Mutations in a minibinder against ribulose-phosphate 3-epimerase

Target, ribulose-phosphate 3-epimerase from Lactobacillaceae: MIKVAPSILSADFANLQRDVQMVEQAGADSLHIDVMDGQFVPNLSFGMSTVAALRPLTSLTLDCHLMIVDPERFVEQFAQAGADLIGVHVESTQHIYHALQLIKQAGAKAEVVVNPGTPLNMIEGLLPLVDQVLIMTVNPGFGGQHFLDAMVTKIAALDALKQKNGYDFDIEVDGGVNDVTVKKCYDAGATVAVAGSYIYDSDDPAQRIEDLKVATN

Starting binder, 66 residues: STLAEAAKHWLKVWKEALEGLARGEKPKDAKVKMYEAFIEKFKDSDDPRIKKTVAYFRKKIKELQQ

A model of the two together, with the target as the first chain:
């Protein structure tokens, strides 16, 4: 079964405690926290103080996805706020190796993220260092997009590289995830799926989490 | 000891940890201190959600000390 990471970008921000605890009670495996700076993506969202506010409210893994330029400026602060996993985009900095080192030195798990157009050879040198890789299956920072089927080949290629070299990182996907597209990702080697509106905009979010798990049974 | 008190305490402990980092404290040591401070304050809580967080922080301390 795939691990499920609800994205709180789709939660009710006026009732965030309720919406986090609801998905935890429904069997979510982690919480995906999208951090946007208005420069890497044309949106603004959560910061370190949001992570700190949530940390004592949940025992879920806090998975912080940093869609910010030069994330090495902030990764230590996110770790101290309570982030368990910190993902940084290979495209976001000239110093990606150093950013990942800082994450690990701060006691968090390190994740590298690739946008749809970025080939895997841009991250091959980072794979011994990371605990997780996020393959974006939509463009970051834009809502309402459907899953990019072309990314299934990239997931499969990353899984092949992982198996060939004996790495043990998780492969995460984010964007356009539902009970149909999650199976395509899982069969290609994905082990974690981020879902936002599929879960939070449903009449039954707990059933949507279960449907993702059943689809990848 | 309510969930709101737990949240306010963590924010306070986090701000103190950032000051320690600025003075040269190692990041992992600062993180362990944060978890320990929270556990010490809330270890006797009857709230099942706080109990889960305390258990989780005890697990995280063990992981960081390896």
């Amino acid at each position: 079964m795939i691990k499920v990471a609800p994205s709180i970008l789709s939660a009710d921000f006026a009732n965030l405690q309720r919406d986090v605890q609801m998905v935890e009670q429904a069997g979510a495996d982690s919480l995906h926290i999208d951090v946007m700076d208005g420069q890497f993506v044309p949106n603004l969202s959560f910061g370190m103080s949001t992570v700190a506010a949530l940390r004592p409210l949940t025992s879920l893994t806090l998975d912080c996805h940093l869609m910010i330029v030069d994330p090495e400026r902030f990764v230590e602060q996110f770790a101290q706020a309570g982030a368990d996993l910190i993902g940084v985009h290979v495209e976001s900095t000239q110093h990606i190796y150093h950013a990942l080192q800082l994450i690990k030195q701060a006691g968090a798990k390190a994740e590298v993220v690739v946008n749809p157009g970025t080939p895997l050879n841009m991250i091959e040198g980072l794979l011994p260092l990371v605990d997780q890789v996020l393959i974006m299956t939509v463009n970051p920072g834009f809502g309402g997009q459907h899953f990019l089927d072309a990314m299934v080949t990239k997931i499969a290629a990353l899984d092949a590289l992982k198996q060939k070299n004996g790495y043990d990182f998780d492969i995460e996907v984010d964007g356009g995830v539902n009970d149909v597209t999650v199976k395509k990702c899982y069969d290609a080697g994905a082990t974690v799926a981020v879902a936002g509106s599929y879960i939070y905009d449903s009449d039954d979010p707990a059933q949507r989490i279960e449907d993702l798990k059943v689809a990848t049974n | 000891s309510t969930l709101a008190e737990a949240a306010k305490h963590w924010l306070k402990v986090w701000k103190e940890a950032l000051e320690g980092l600025a003075r040269g404290e190692k990041p992992k040591d600062a993180k362990v201190k944060m978890y320990e401070a929270f556990i010490e304050k809330f270890k006797d809580s009857d709230d099942p959600r706080i109990k889960k967080t305390v258990a989780y922080f005890r697990k995280k301390i063990k992981e960081l000390q390896q």

The site lay mainly on the target's helical stretches Met48–Leu57, Glu76–Ala81 and Lys104–Ala106 and the loops following them, with Gln17 and Gln21 at one edge. The binder faced it with three helices. All structures and outcomes here were computed, and none was measured. Each variant was made from the running best, initially the starting binder, and compared with it. Mutations always refer to the binder.

1. Tyr56Asp, in helix 3, was predicted to make little difference to binding. The tyrosine had rested against target Arg55, Ser59 and Asp84 and hydrogen-bonded to Asp84; the aspartate made only a hydrogen bond to Ser59. Elsewhere, binder Leu11 gained contact with target Ser49 and Ala53, binder Lys28 and Lys31 lost some contact, and binder Lys60 approached the like-charged target Arg55. Gains and losses may have balanced, and the mutation was not kept.

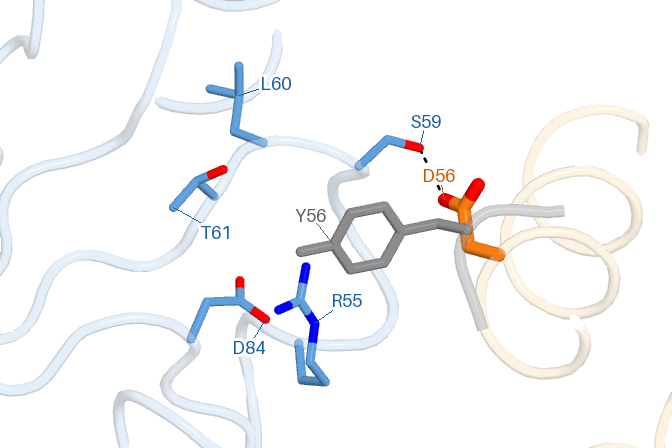
Tyr56Asp beside target Arg55, Ser59 and Asp84, with the old side chain in gray, the new one in orange and target residues in blue. The close-ups each come from a single predicted structure, whose polar contacts are dashed; only those that persist from model to model count as bonds in the text.

2. For the binder carrying Trp14Arg, predicted association with the target was disfavored relative to the running best. The helix 1 tryptophan had covered target Met48, Ser49, Ala52, Gln80 and Ala81. With arginine, the binder could not be placed reliably. A flexible, charged side chain was probably a poor substitute for a ring on this largely nonpolar patch.

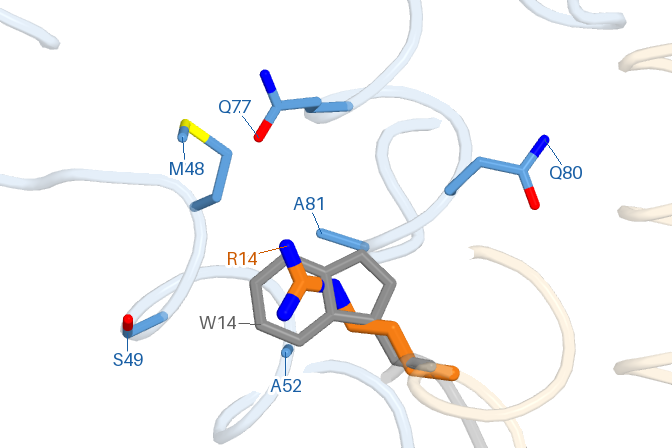
Trp14Arg with target Met48, Ser49, Ala52, Gln80 and Ala81.

3. The Pro27Arg variant was modelled as binding more weakly than the running best. In helix 2, the proline had touched target Ala106 while its backbone hydrogen-bonded to target Gln80. The variant's position on the target was uncertain. Proline restricts the backbone, so its removal may have loosened the geometry behind that bond.

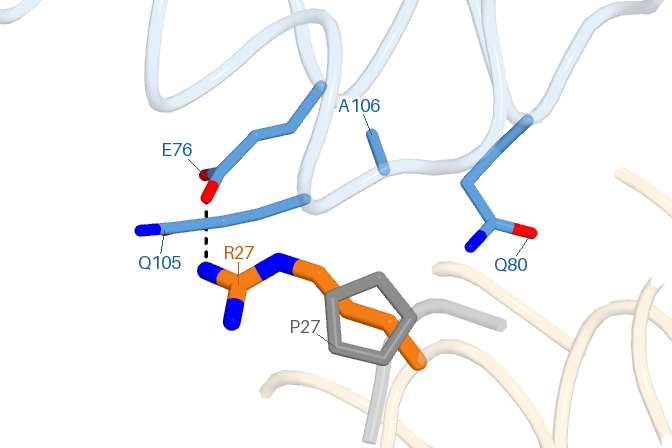
Pro27Arg near target Gln80 and Ala106.

4. Leu18His was examined next, and the prediction was essentially unchanged binding. Leucine and histidine both lay against target Gln77, suggesting that this helix 1 position could accept some polarity beside the glutamine. The leucine was retained.

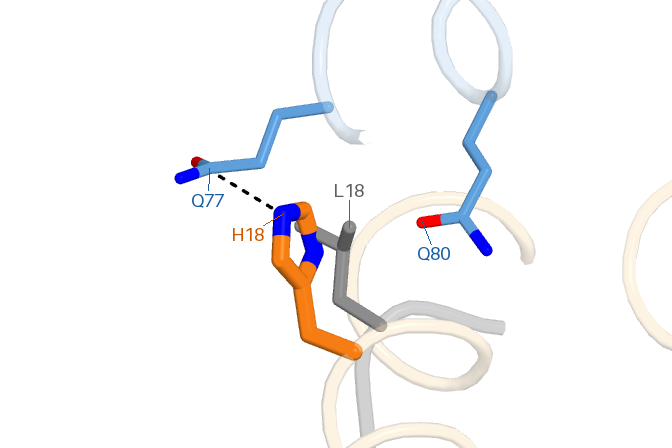
Leu18His beside target Gln77 and Gln80.

5. With Trp14Gln, computed association was less favorable than for the running best. As with arginine, no dependable arrangement of the complex emerged. Glutamine is neutral, so charge alone could not explain both results. The likelier common cause was loss of a broad hydrophobic surface over target Met48, Ala52 and Ala81.

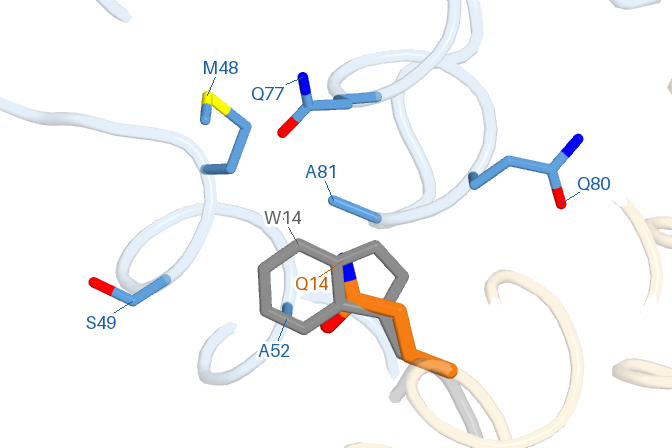
Trp14Gln with target Met48, Ala52, Gln80 and Ala81.

6. The Ala6Phe + Leu64Gln variant was expected to bind more weakly than the running best. Ala6 in helix 1 had only grazed target Pro56, and Leu64 in helix 3 had rested on target Gly107. The variant had no trustworthy binding geometry. Crowding by the phenylalanine or loss of the leucine's nonpolar contact could have been responsible, but the two were not separated.

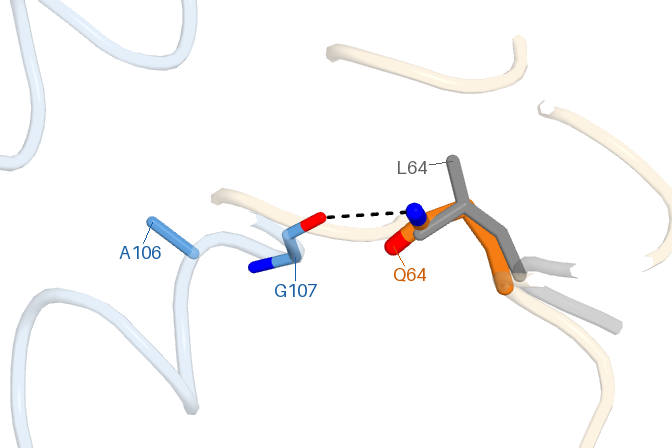
Leu64Gln near target Ala106 and Gly107.

7. Leu3Tyr was predicted to leave binding about where it was. Near the start of helix 1, the leucine had contacted target Leu57. Tyrosine preserved that contact, reached target Gln17 and Gln21, and hydrogen-bonded to Gln21. Such bonds at an exposed edge compete with water, which may explain the lack of benefit. The mutation was not adopted.

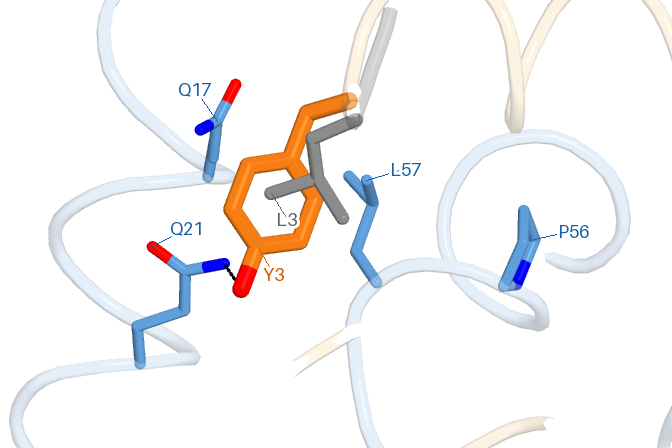
Leu3Tyr with target Gln17, Gln21 and Leu57.

8. For the binder carrying Leu11Phe + Lys60His, modelled association was on par with the running best. Position 11 in helix 1 exchanged contact with target Ala52 for contact with Ser49. Position 60 in helix 3 lost its salt bridge to target Asp84, the histidine merely brushing Asp84 and Gly107. The salt bridge appeared dispensable here, although one mutation might have compensated for the other. Neither was kept.

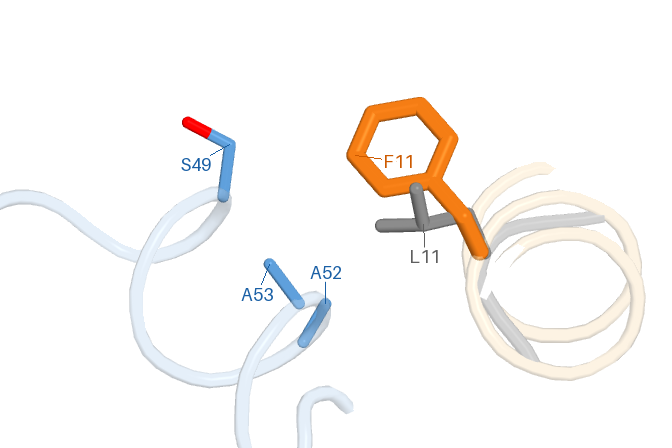
Leu11Phe beside target Ser49, Ala52 and Ala53.

9. Binding of the Thr53Gly variant was computed to be weaker than that of the running best. The helix 3 threonine had pressed against target Pro56 and hydrogen-bonded to its backbone. With glycine, the binder's placement became unreliable. Removing the side chain probably left a gap beside Pro56, and glycine may also have destabilized the helix.

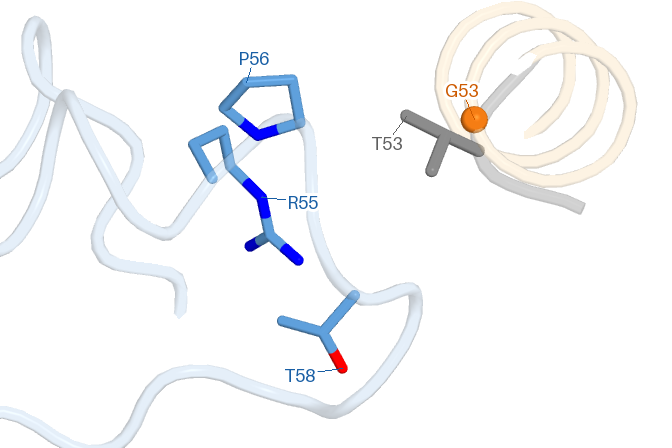
Thr53Gly near target Arg55, Pro56 and Thr58.

10. Phe57Glu, also in helix 3, was predicted to reduce binding. The phenylalanine had lain against target Arg55, and the glutamate variant yielded no well-defined complex. Although an acid might seem a natural partner for arginine, an aromatic ring can cover its aliphatic stem and interact with its flat, charged head. That fit seemed to matter more than opposite charge.

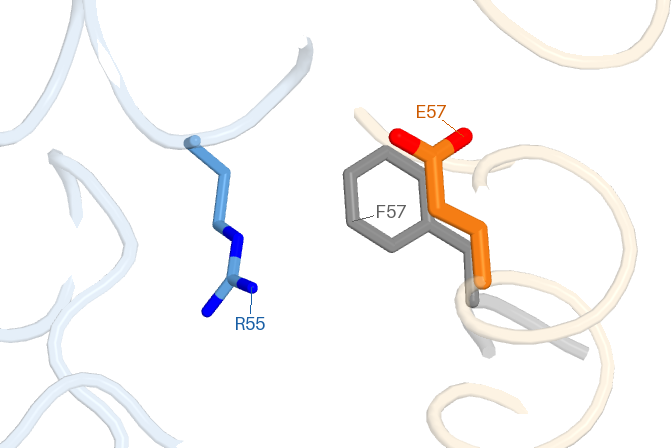
Phe57Glu beside target Arg55.

11. With Ala6Leu, expected association was comparable to that of the running best. Leucine turned the alanine's marginal contact with target Pro56 into a fuller one, and binder Leu3 additionally reached target Gln17. Position 6 evidently had room for leucine, but the extra contact brought no clear benefit, and alanine stayed.

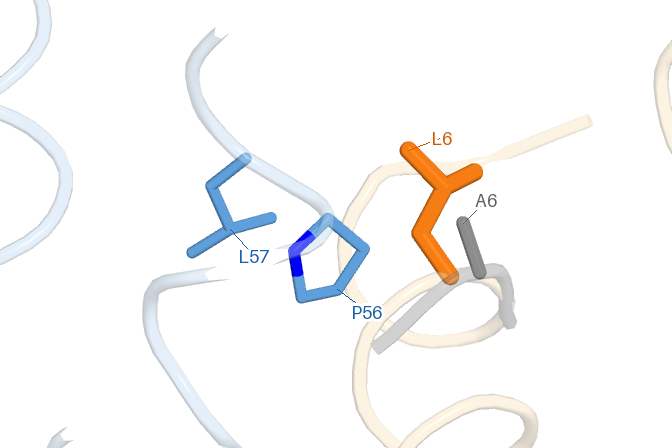
Ala6Leu near target Pro56 and Leu57.

12. The Leu3Val + Trp14Phe variant was predicted to bind more strongly than the running best, and replaced it. Valine maintained the contact with target Leu57. Phenylalanine still covered target Met48, Ala52, Gln80 and Ala81, giving up Ser49. Unlike arginine and glutamine, it preserved a hydrophobic ring at position 14. The contacts did not explain the gain, however, and neither mutation could be credited alone.

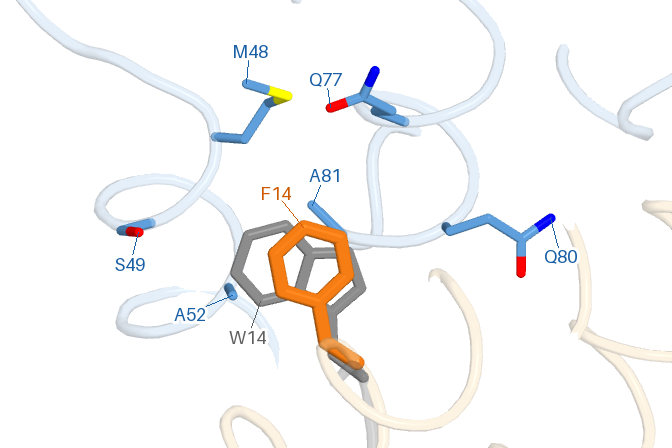
Trp14Phe with target Met48, Ser49, Ala52, Gln80 and Ala81.

13. Phe57Gln was then tested, and the prediction was reduced binding. Glutamine made no persistent contact with the target, whereas phenylalanine had lain against Arg55. A new hydrogen bond from binder Tyr56 to that arginine did not make up the difference. Together with the glutamate result, this suggested that position 57 needed the ring's nonpolar bulk.

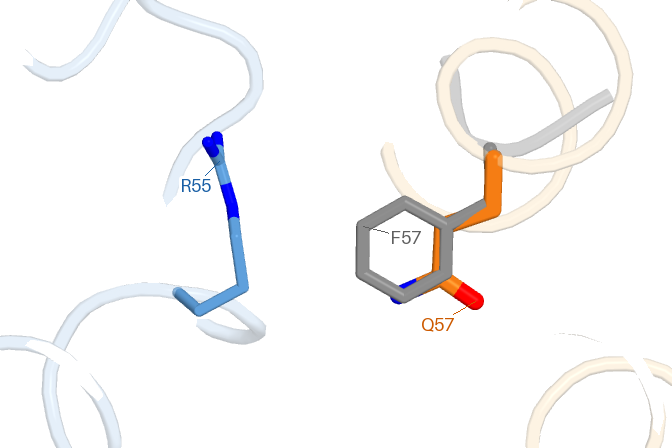
Phe57Gln beside target Arg55.

14. For the binder carrying Leu18Phe, computed association was disfavored relative to the running best. Phenylalanine met target Gln77 just as leucine had, so the contacts offered no explanation. Since histidine had been tolerated in the earlier background, the larger, less polar ring may have fitted less comfortably.

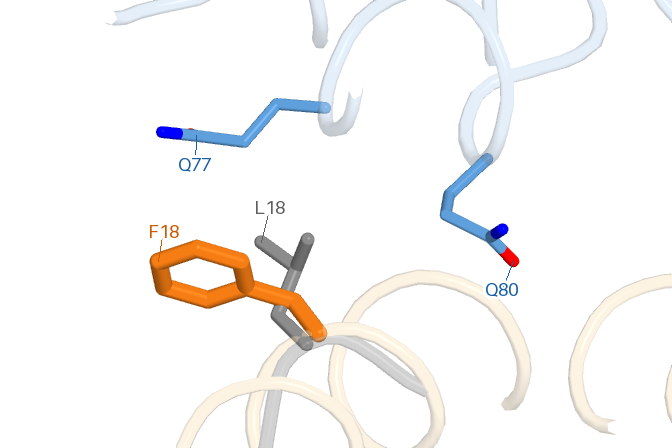
Leu18Phe beside target Gln77 and Gln80.

15. Binding of the Ala30Ile variant was modelled as stronger than that of the running best, and the mutation was carried forward. The helix 2 alanine had scarcely reached target Gln80. Isoleucine settled against it, and binder Leu21 gained contact with target Glu76. The larger side chain probably filled spare space along the glutamine, whose methylene groups offer a nonpolar surface.

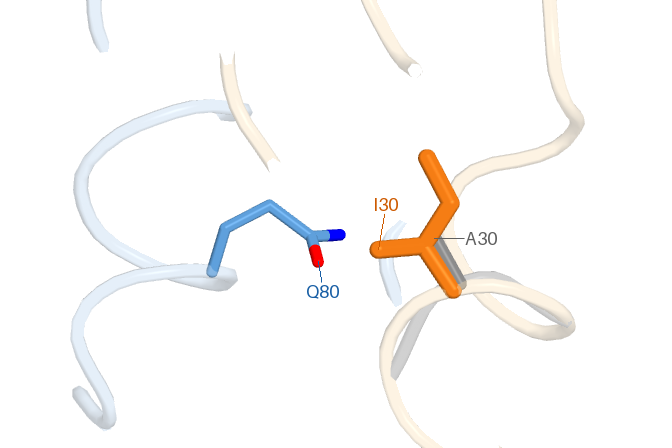
Ala30Ile beside target Gln80.

16. Lys52Asn, in helix 3, was predicted to have little effect on binding. Both side chains only skimmed target Ser59, consistent with a peripheral position where neither length nor charge mattered much. The lysine remained.

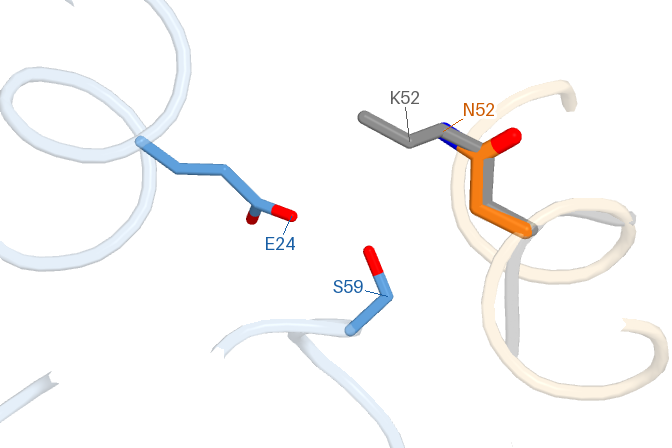
Lys52Asn near target Glu24 and Ser59.

17. With Thr53Val, predicted association was favored over the running best, and the mutation was kept. Valine, similar in shape but lacking the hydroxyl, gave up the hydrogen bond to the backbone of target Pro56 while contacting both Pro56 and Thr58. Binder Lys31 gained a hydrogen bond to the backbone of target Ala83; binder Leu21 lost contact with target Gln80, and binder Arg49 lost a hydrogen bond to target Gln21. Read alongside the glycine variant, this implied that filling the space mattered more than the threonine's bond.

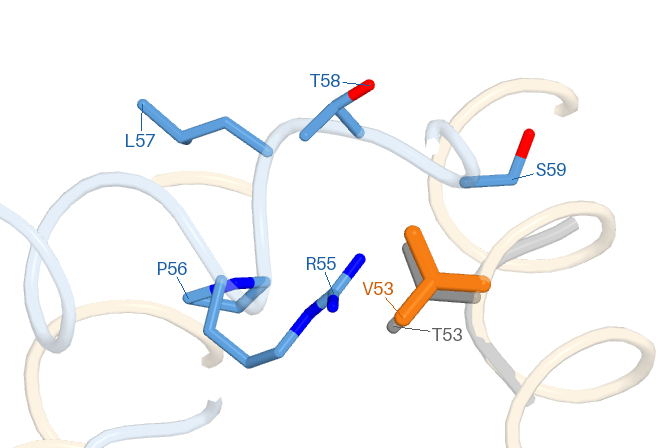
Thr53Val with target Pro56 and Thr58.

18. The Ala7Val variant was expected to bind more strongly than the running best, and took its place. The helix 1 alanine had made only glancing contact with target Pro56, whereas valine fitted against Ala53, Pro56 and Leu57. Its added methyl groups probably filled a shallow hydrophobic hollow among them.

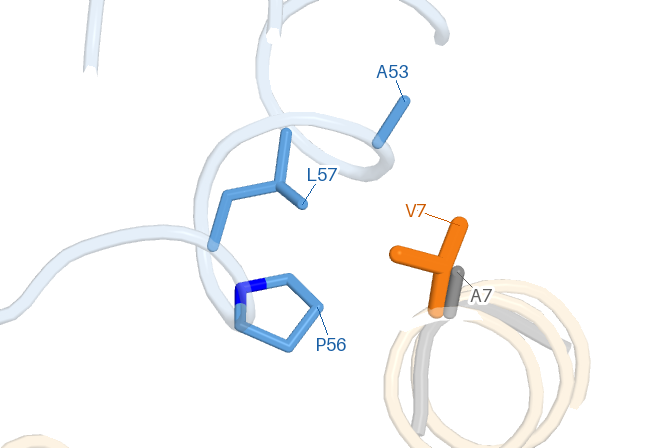
Ala7Val with target Ala53, Pro56 and Leu57.

The best design overall carried Leu3Val + Ala7Val + Trp14Phe + Ala30Ile + Thr53Val. It was predicted to bind far better than the starting binder, with a confidently modelled interface that again included the hydrogen bond from binder Arg49 to target Gln21.

Final binder: STVAEAVKHWLKVFKEALEGLARGEKPKDIKVKMYEAFIEKFKDSDDPRIKKVVAYFRKKIKELQQ

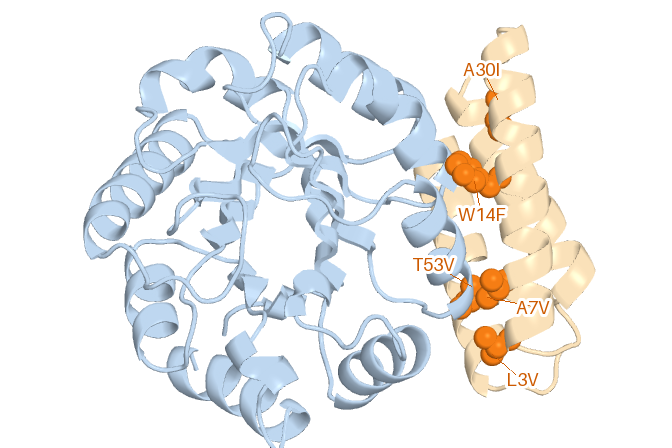
The final complex, with the target in pale blue, the binder in pale orange and side chains that differ from the start as orange spheres.

The predictions favored close nonpolar coverage of this site. Binder position 14 was best served by an aromatic ring over target Met48, Ala52 and Ala81, and position 57 by phenylalanine against target Arg55. Branched aliphatic residues suited the smaller spaces: valine at 7 and 53 around target Pro56, and isoleucine at 30 against target Gln80. Proline at 27 and leucine at 18 were worth retaining. Binder Trp10, which spanned target Ala52, Arg55, Pro56 and Ala81, and binder Lys31, which hydrogen-bonded to the target backbone, also formed part of the interface but were never mutated.

The predictions argued against polar or charged replacements for the rings at 14 and 57, glycine at 53, arginine at 27, phenylalanine at 18, and the pairing of Ala6Phe + Leu64Gln. Added contact from tyrosine at 3 or leucine at 6 brought no clear gain. What they favored most was keeping the aromatic anchors and fitting compact hydrophobic side chains into the gaps around target Pro56 and Gln80.